Editing a nanobody against an EthD domain-containing protein

The target was an EthD domain-containing protein from Pseudomonadota.

Target sequence: MYTVAFIMKRKPGMSLEEFLAYYKDRHGPRMVELIKDEGLISYDHFPVDVEITDGRYVAKDGPAYDAISVYTFETQEQAEKCWAFPDVITDSEAFIDFETMVTLPAARRKVFPLS

Starting nanobody, numbered sequentially along the chain: QVQLVESGGGLVQPGGSLRLSCAASGRLSSFDVINWVRQPPGKGLEWVSGIIFKLGTTVYADSVEGRFTIIRDNDKKMVYLQMTSLKTEDTAVYYCAKDLPKGGWGGLDFDSEGQGTQVTVSS

Structure prediction before any mutation:
Amino acid sequence: MYTVAFIMKRKPGMSLEEFLAYYKDRHGPRMVELIKDEGLISYDHFPVDVEITDGRYVAKDGPAYDAISVYTFETQEQAEKCWAFPDVITDSEAFIDFETMVTLPAARRKVFPLS
Amino acid sequence: QVQLVESGGGLVQPGGSLRLSCAASGRLSSFDVINWVRQPPGKGLEWVSGIIFKLGTTVYADSVEGRFTIIRDNDKKMVYLQMTSLKTEDTAVYYCAKDLPKGGWGGLDFDSEGQGTQVTVSS
Repeated sequence: MYTVAFIMKRKPGMSLEEFLAYYKDRHGPRMVELIKDEGLISYDHFPVDVEITDGRYVAKDGPAYDAISVYTFETQEQAEKCWAFPDVITDSEAFIDFETMVTLPAARRKVFPLS
Repeated sequence: QVQLVESGGGLVQPGGSLRLSCAASGRLSSFDVINWVRQPPGKGLEWVSGIIFKLGTTVYADSVEGRFTIIRDNDKKMVYLQMTSLKTEDTAVYYCAKDLPKGGWGGLDFDSEGQGTQVTVSS
């Protein structure tokens, strides 16, 4: 299994509200449509929770990042193929600042619950 | 700011092999593509291959698929084009170039490009 996280900021000039709406209503469903049959096992969104992060967990000058997307595929080759899809790139660039986006291949470990 | 420097060009016979190098300096973003493009004598630019440097995804033009391999060395920020089964029509100046492929692969609108390295395939 191959897991990768993308840690994202919104494009310059986009409000956080616009980013979160695009992410939920457009990007998520579009990505599923494009890649679900390419060995995708799971796809999770972790948008910034503005109700609990305003000044407590991120700097007051603004959060370092606005969301995390986590994908798990059957294989690394399948994931790498998906990143070449022009519509994946185009839809992602519509709302994500690619200059600051962080890509993190990760091993998933379930620590709790054990069953 | 990314600077790109090509090397490794030369004269080779048909059926031969050659490896081009592209040294990248500066910061690459997560979806930045390092491309190889070529300009045959008296012709326009032709896209050859590309790699999303940080993700490892590779894409090839139909004319070179199966003969050319694009390879990265993440630690050295190097990209290579391993060319095999070379043909006279592969004769060109080869450039490495960086873009973000907004309209798909094979575009020729680059943010940065090198000065080129000559490949000549002749008997």

All structures and changes in binding described here came from computation, not from experiment.

1. The first mutant, S30R+I52L, showed a large decrease in predicted affinity relative to its parent, the starting nanobody. In the binder's first recognition loop, CDR1, S30 had rested against target M101 and hydrogen-bonded to its backbone and to target T103. In CDR2, I52 had leaned on target W83. The mutant could not be placed reliably on the target, and the effects of the two edits could not be separated.

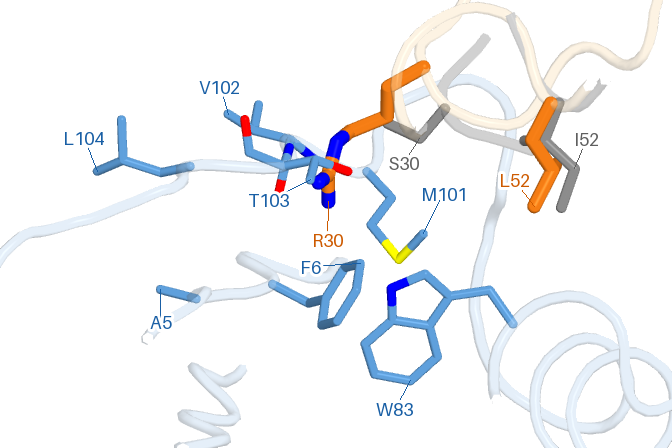
S30R+I52L laid onto the parent's pose, with old side chains in gray, new ones in orange and target residues, including W83, M101 and T103, in blue. The close-ups each come from a single predicted structure, whose polar contacts are dashed; a bond that most other predictions lack is treated as absent in the text.

2. With T57W+P101M, predicted affinity decreased sharply. T57, in CDR2, had lain against target E80 and A84 and hydrogen-bonded to the E80 backbone, while P101, in CDR3, only grazed target I89. No dependable binding arrangement emerged. Tryptophan may have been too bulky so close to a target helix, or losing the rigid proline may have loosened CDR3.

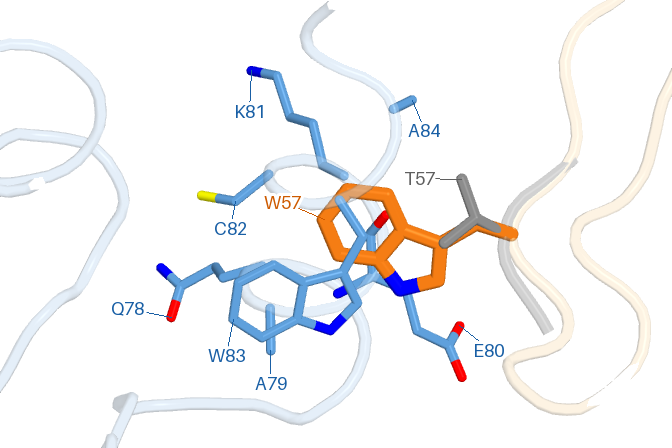
T57W superimposed on the parent's pose, near target E80, W83 and A84.

3. The pair S30W+L100I greatly decreased predicted affinity. It replaced the small serine beside target M101 with a broad ring and moved the branch point of CDR3 residue L100, which had contacted target E93 and F98. Either edit could have spoiled the fit, and the modelled complex was too uncertain to tell which.

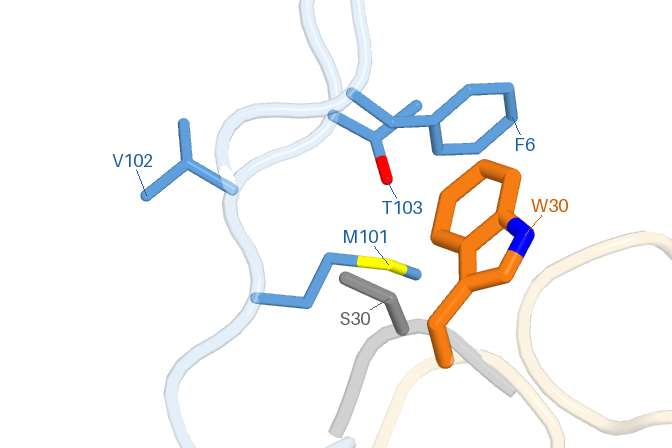
S30W with target F6, M101, V102 and T103.

4. Predicted affinity decreased with T57P. Proline still touched target E80 and A84 but lacked the hydrogen bond to the E80 backbone. Elsewhere, binder I52 left target W83, and binder K102 lost both its backbone hydrogen bond to target T90 and its packing against target E93. These scattered losses suggested that proline's constrained backbone had altered how the nanobody sat.

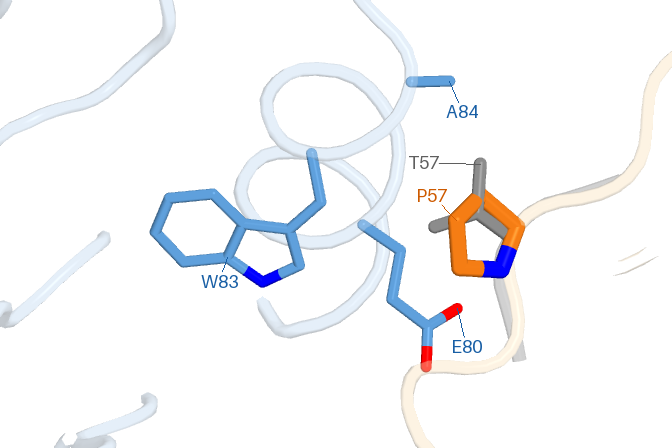
T57P beside target E80, W83 and A84.

5. T57E brought a steep decrease in predicted affinity. Threonine had fitted closely against target E80 and A84, whereas the glutamate mutant had no well-defined placement. A longer, negatively charged side chain was probably hard to accommodate beside the acidic E80.

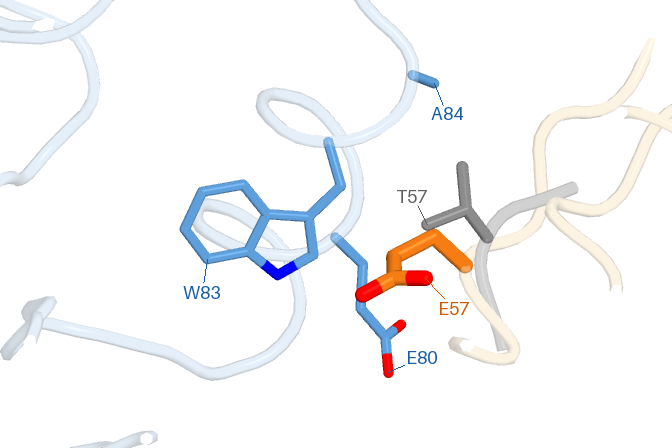
T57E beside target E80, W83 and A84.

6. For S30R alone, predicted affinity decreased greatly, and the bound position was again unresolved. Arginine was therefore enough to cause a large loss without the I52L of the first mutant. Its long, charged side chain presumably could not occupy the space from which serine had reached the backbone of target M101.

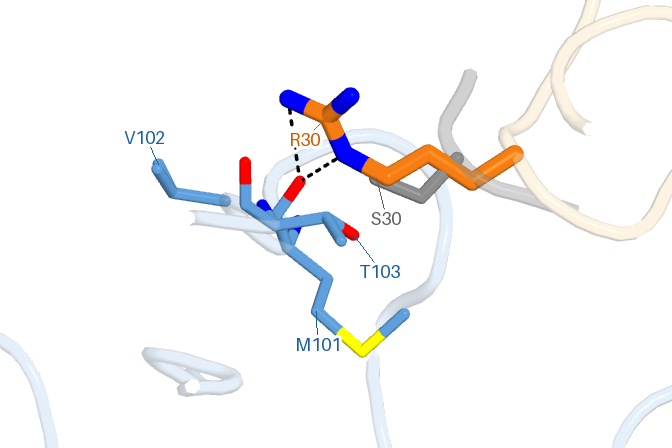
S30R with target M101, V102 and T103.

7. Combining G56R+L100F decreased predicted affinity. In CDR2, glycine had only brushed target E80, and arginine did no more than brush target Q76 and E80. Phenylalanine gave up leucine's packing against target E93 and F98 for a glancing contact with E99. Binder K102 also lost its hydrogen bond to target T90 and its packing on E93. Neither larger side chain found a close fit, although their shares of the loss were unknown.

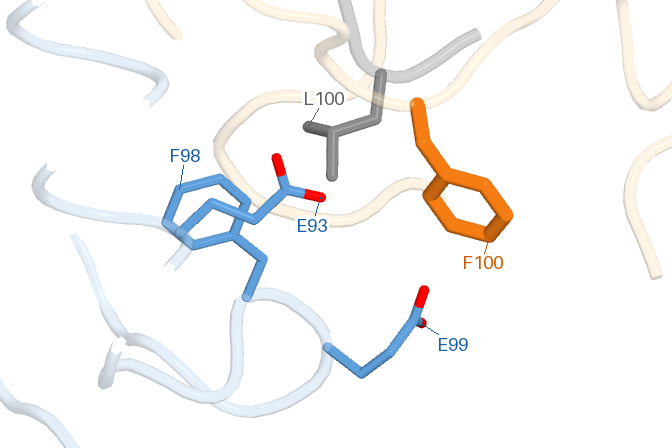
L100F with target E93, F98 and E99.

8. With S30T, predicted affinity increased, and this mutant became the parent. Threonine kept the packing against target M101 and the hydrogen bond to its backbone, but not the bond to target T103. The contacts alone did not explain the gain. Threonine retains serine's hydroxyl and adds a methyl group, which may have filled space or steadied the side chain.

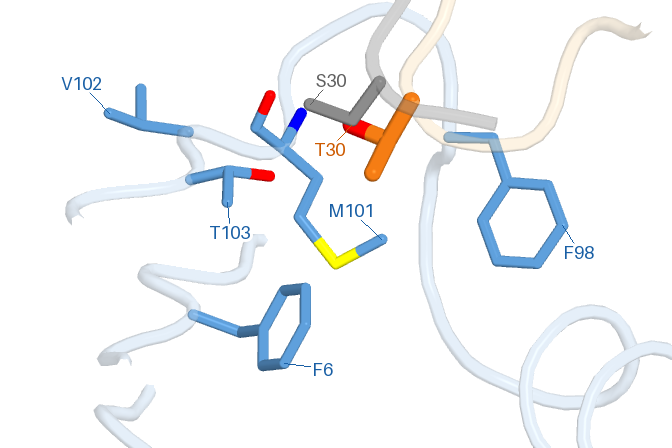
S30T among target F6, F98, M101 and T103.

9. On the new parent, L100W decreased predicted affinity. Leucine had been lying against the hydrophobic target residues I89 and F98, whereas tryptophan lay against target E93, and the salt bridge between that glutamate and binder K102 disappeared. Like phenylalanine before it, the aromatic side chain seemed unable to take leucine's place against target F98.

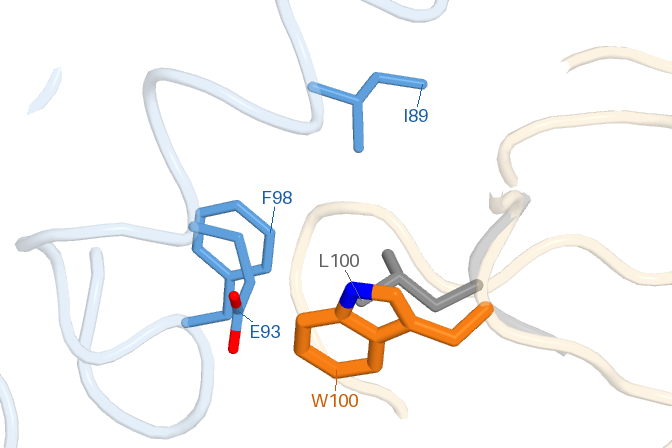
L100W with target I89, E93 and F98.

10. A decrease in predicted affinity followed P101S. In this parent, proline rested on target I89, but serine made no lasting contact, and the neighboring binder residue L100 also lost touch with I89. Binder T30 gained a hydrogen bond to the backbone of target F98, which apparently did not make up for the reduced nonpolar packing.

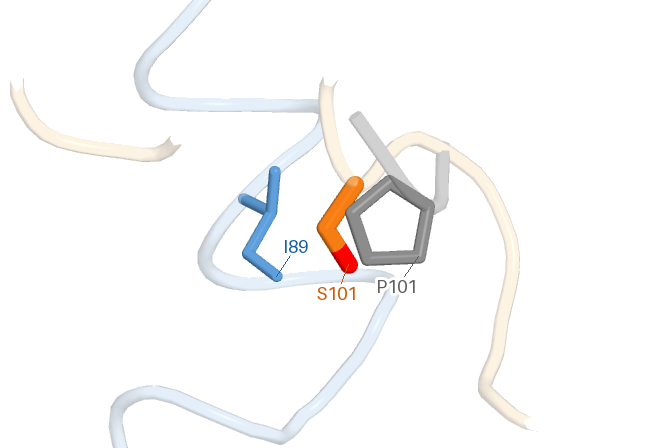
P101S near target I89.

11. Shortening a CDR2 side chain with L55V decreased predicted affinity. Leucine had reached target F6, W83 and T103, while valine met only target E80. The binder gained contacts from T30 to target T103, F31 to target F6 and I52 to target A84. However, it lost the packing of S29 on target E99 and of F31 on target I89, along with T30's hydrogen bond to target M101. Leucine's reach into the aromatic patch probably helped seat both loops.

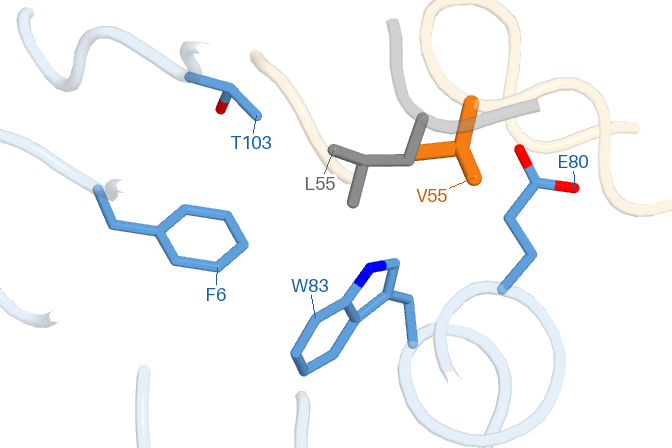
L55V among target F6, E80, W83 and T103.

12. Predicted affinity decreased in the T57V mutant. Valine has nearly the shape of threonine but no hydroxyl, and it stayed against target E80 without the backbone hydrogen bond or the contact with target A84. Binder L55 lost target F6, while W105 in CDR3 gained target P86. A branched side chain here may have been worth its bulk only when it also supplied a hydrogen bond.

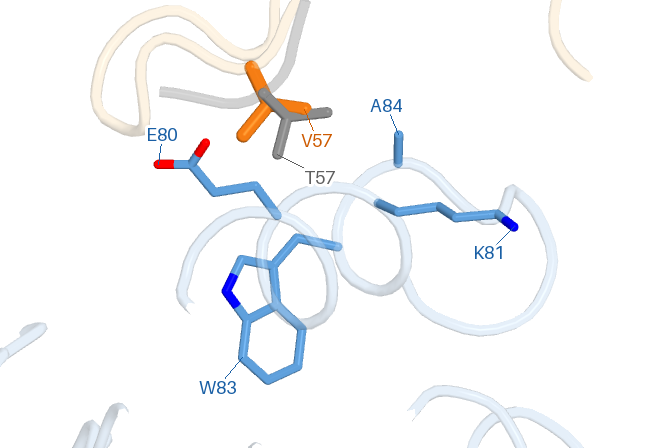
T57V with target E80, K81, W83 and A84.

13. The edit F31I caused a large decrease in predicted affinity. This CDR1 phenylalanine had nestled among target W83, I89, F98 and M101, and without it no credible complex was obtained. Isoleucine is also hydrophobic, so the size and flat shape of the ring were probably what allowed it to span the cluster.

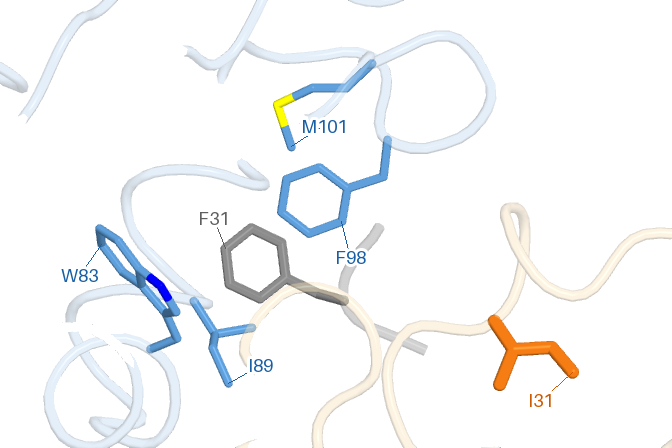
F31I laid onto the parent's pose, among target W83, I89, F98 and M101.

14. When CDR1 received R27V+S29Y, predicted affinity decreased sharply. Binder R27 had hydrogen-bonded to the backbone of target E99, and binder S29 had sat against target F98 and E99. Valine's side chain could not make that bond, and tyrosine may have crowded the target loop. With the mutant's placement uncertain, neither explanation could be singled out.

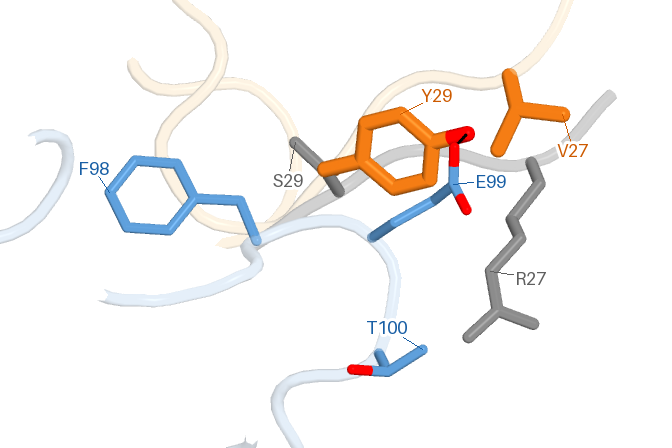
R27V+S29Y beside target F98, E99 and T100.

15. The pair T57A+K102L greatly increased predicted affinity, and both edits joined S30T in the parent. Alanine gave up threonine's contacts with target E80, including the hydrogen bond, and settled against target W83 and A84. Leucine lost lysine's salt bridge to target E93 but still packed on that residue and also on target T90. Binder L100 and P101 both lost their packing on target I89. Neither polar interaction was thus indispensable, and a closer nonpolar fit may have outweighed them. Because neither edit was tried alone, the gain could be assigned only to the pair.

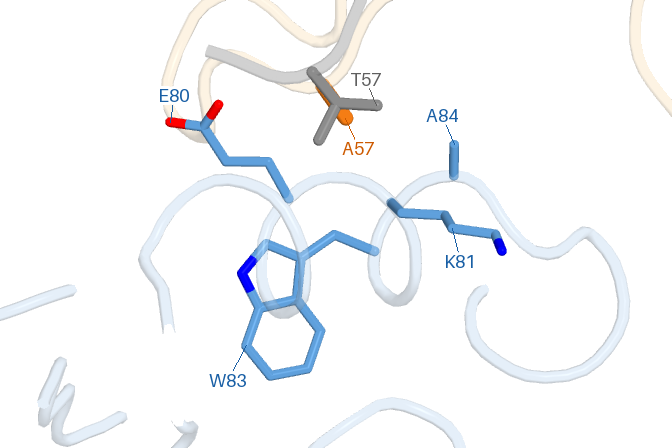
T57A with target E80, K81, W83 and A84.

16. Against this parent, T30L+I52Y gave a steep decrease in predicted affinity. Binder T30 had hydrogen-bonded to the backbones of target F98 and M101, the former through its own backbone, and binder I52 had touched target W83. The mutant yielded no trustworthy arrangement. Loss of the threonine hydroxyl or added bulk at either position could have been responsible.

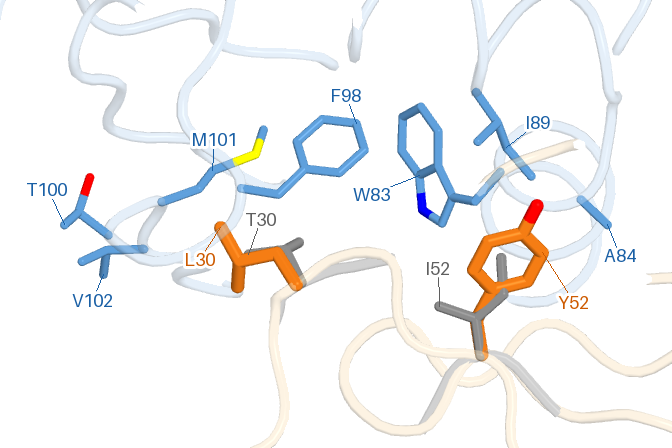
T30L+I52Y superimposed on the parent's pose, with target residues including W83, F98 and M101.

17. Predicted affinity decreased greatly with L102F. Leucine had lain against target T90 and E93, whereas phenylalanine met target I89 and E93, and binder P101 regained its contact with I89. The rigid ring may have followed the helix surface less well than leucine, although this modest shift in contacts did not account for so large a loss.

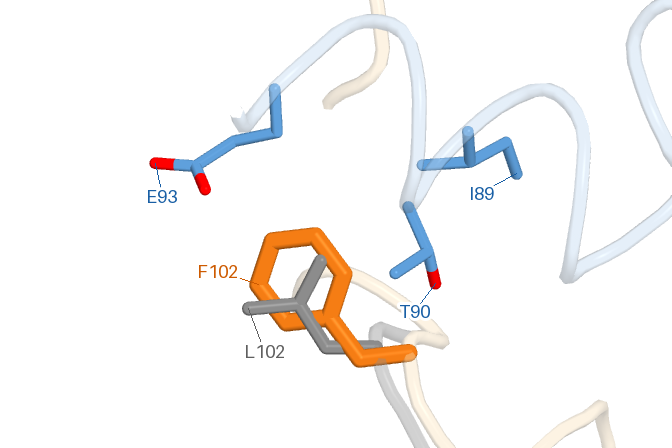
L102F beside target I89, T90 and E93.

The best design was mutant 15, carrying S30T+T57A+K102L. Its predicted affinity was far higher than that of the starting nanobody, and its interface was modelled with confidence.

Final sequence: QVQLVESGGGLVQPGGSLRLSCAASGRLSTFDVINWVRQPPGKGLEWVSGIIFKLGATVYADSVEGRFTIIRDNDKKMVYLQMTSLKTEDTAVYYCAKDLPLGGWGGLDFDSEGQGTQVTVSS

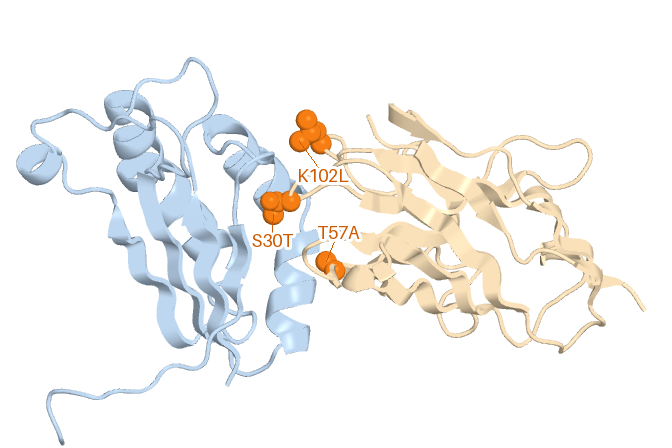
The whole final complex, with the target in pale blue, the binder in pale orange and the side chains changed by S30T+T57A+K102L as orange spheres.

For this target, the predictions favored closely fitted nonpolar side chains over the patch formed by its F6, W83, I89, F98 and M101. On the binder, that meant an aromatic ring at position 31 and leucines at 55 and 100, with proline preferred to serine at 101. Binder position 30 did best with a small hydroxyl-bearing residue, threonine more than serine, that could bond to the target backbone. Along the target's helices, the predictions favored alanine at binder position 57 together with leucine at 102. Binder S29, I52 and W105 also formed part of the interface, but none was edited alone, so their preferences remained open.

The predictions disfavored arginine at binder position 30, glutamate, proline or valine at 57, aromatic rings at 100 or 102, and smaller, beta-branched replacements at 31 or 55. Overall, they favored side chains matched in size and shape to each site over added bulk or charge.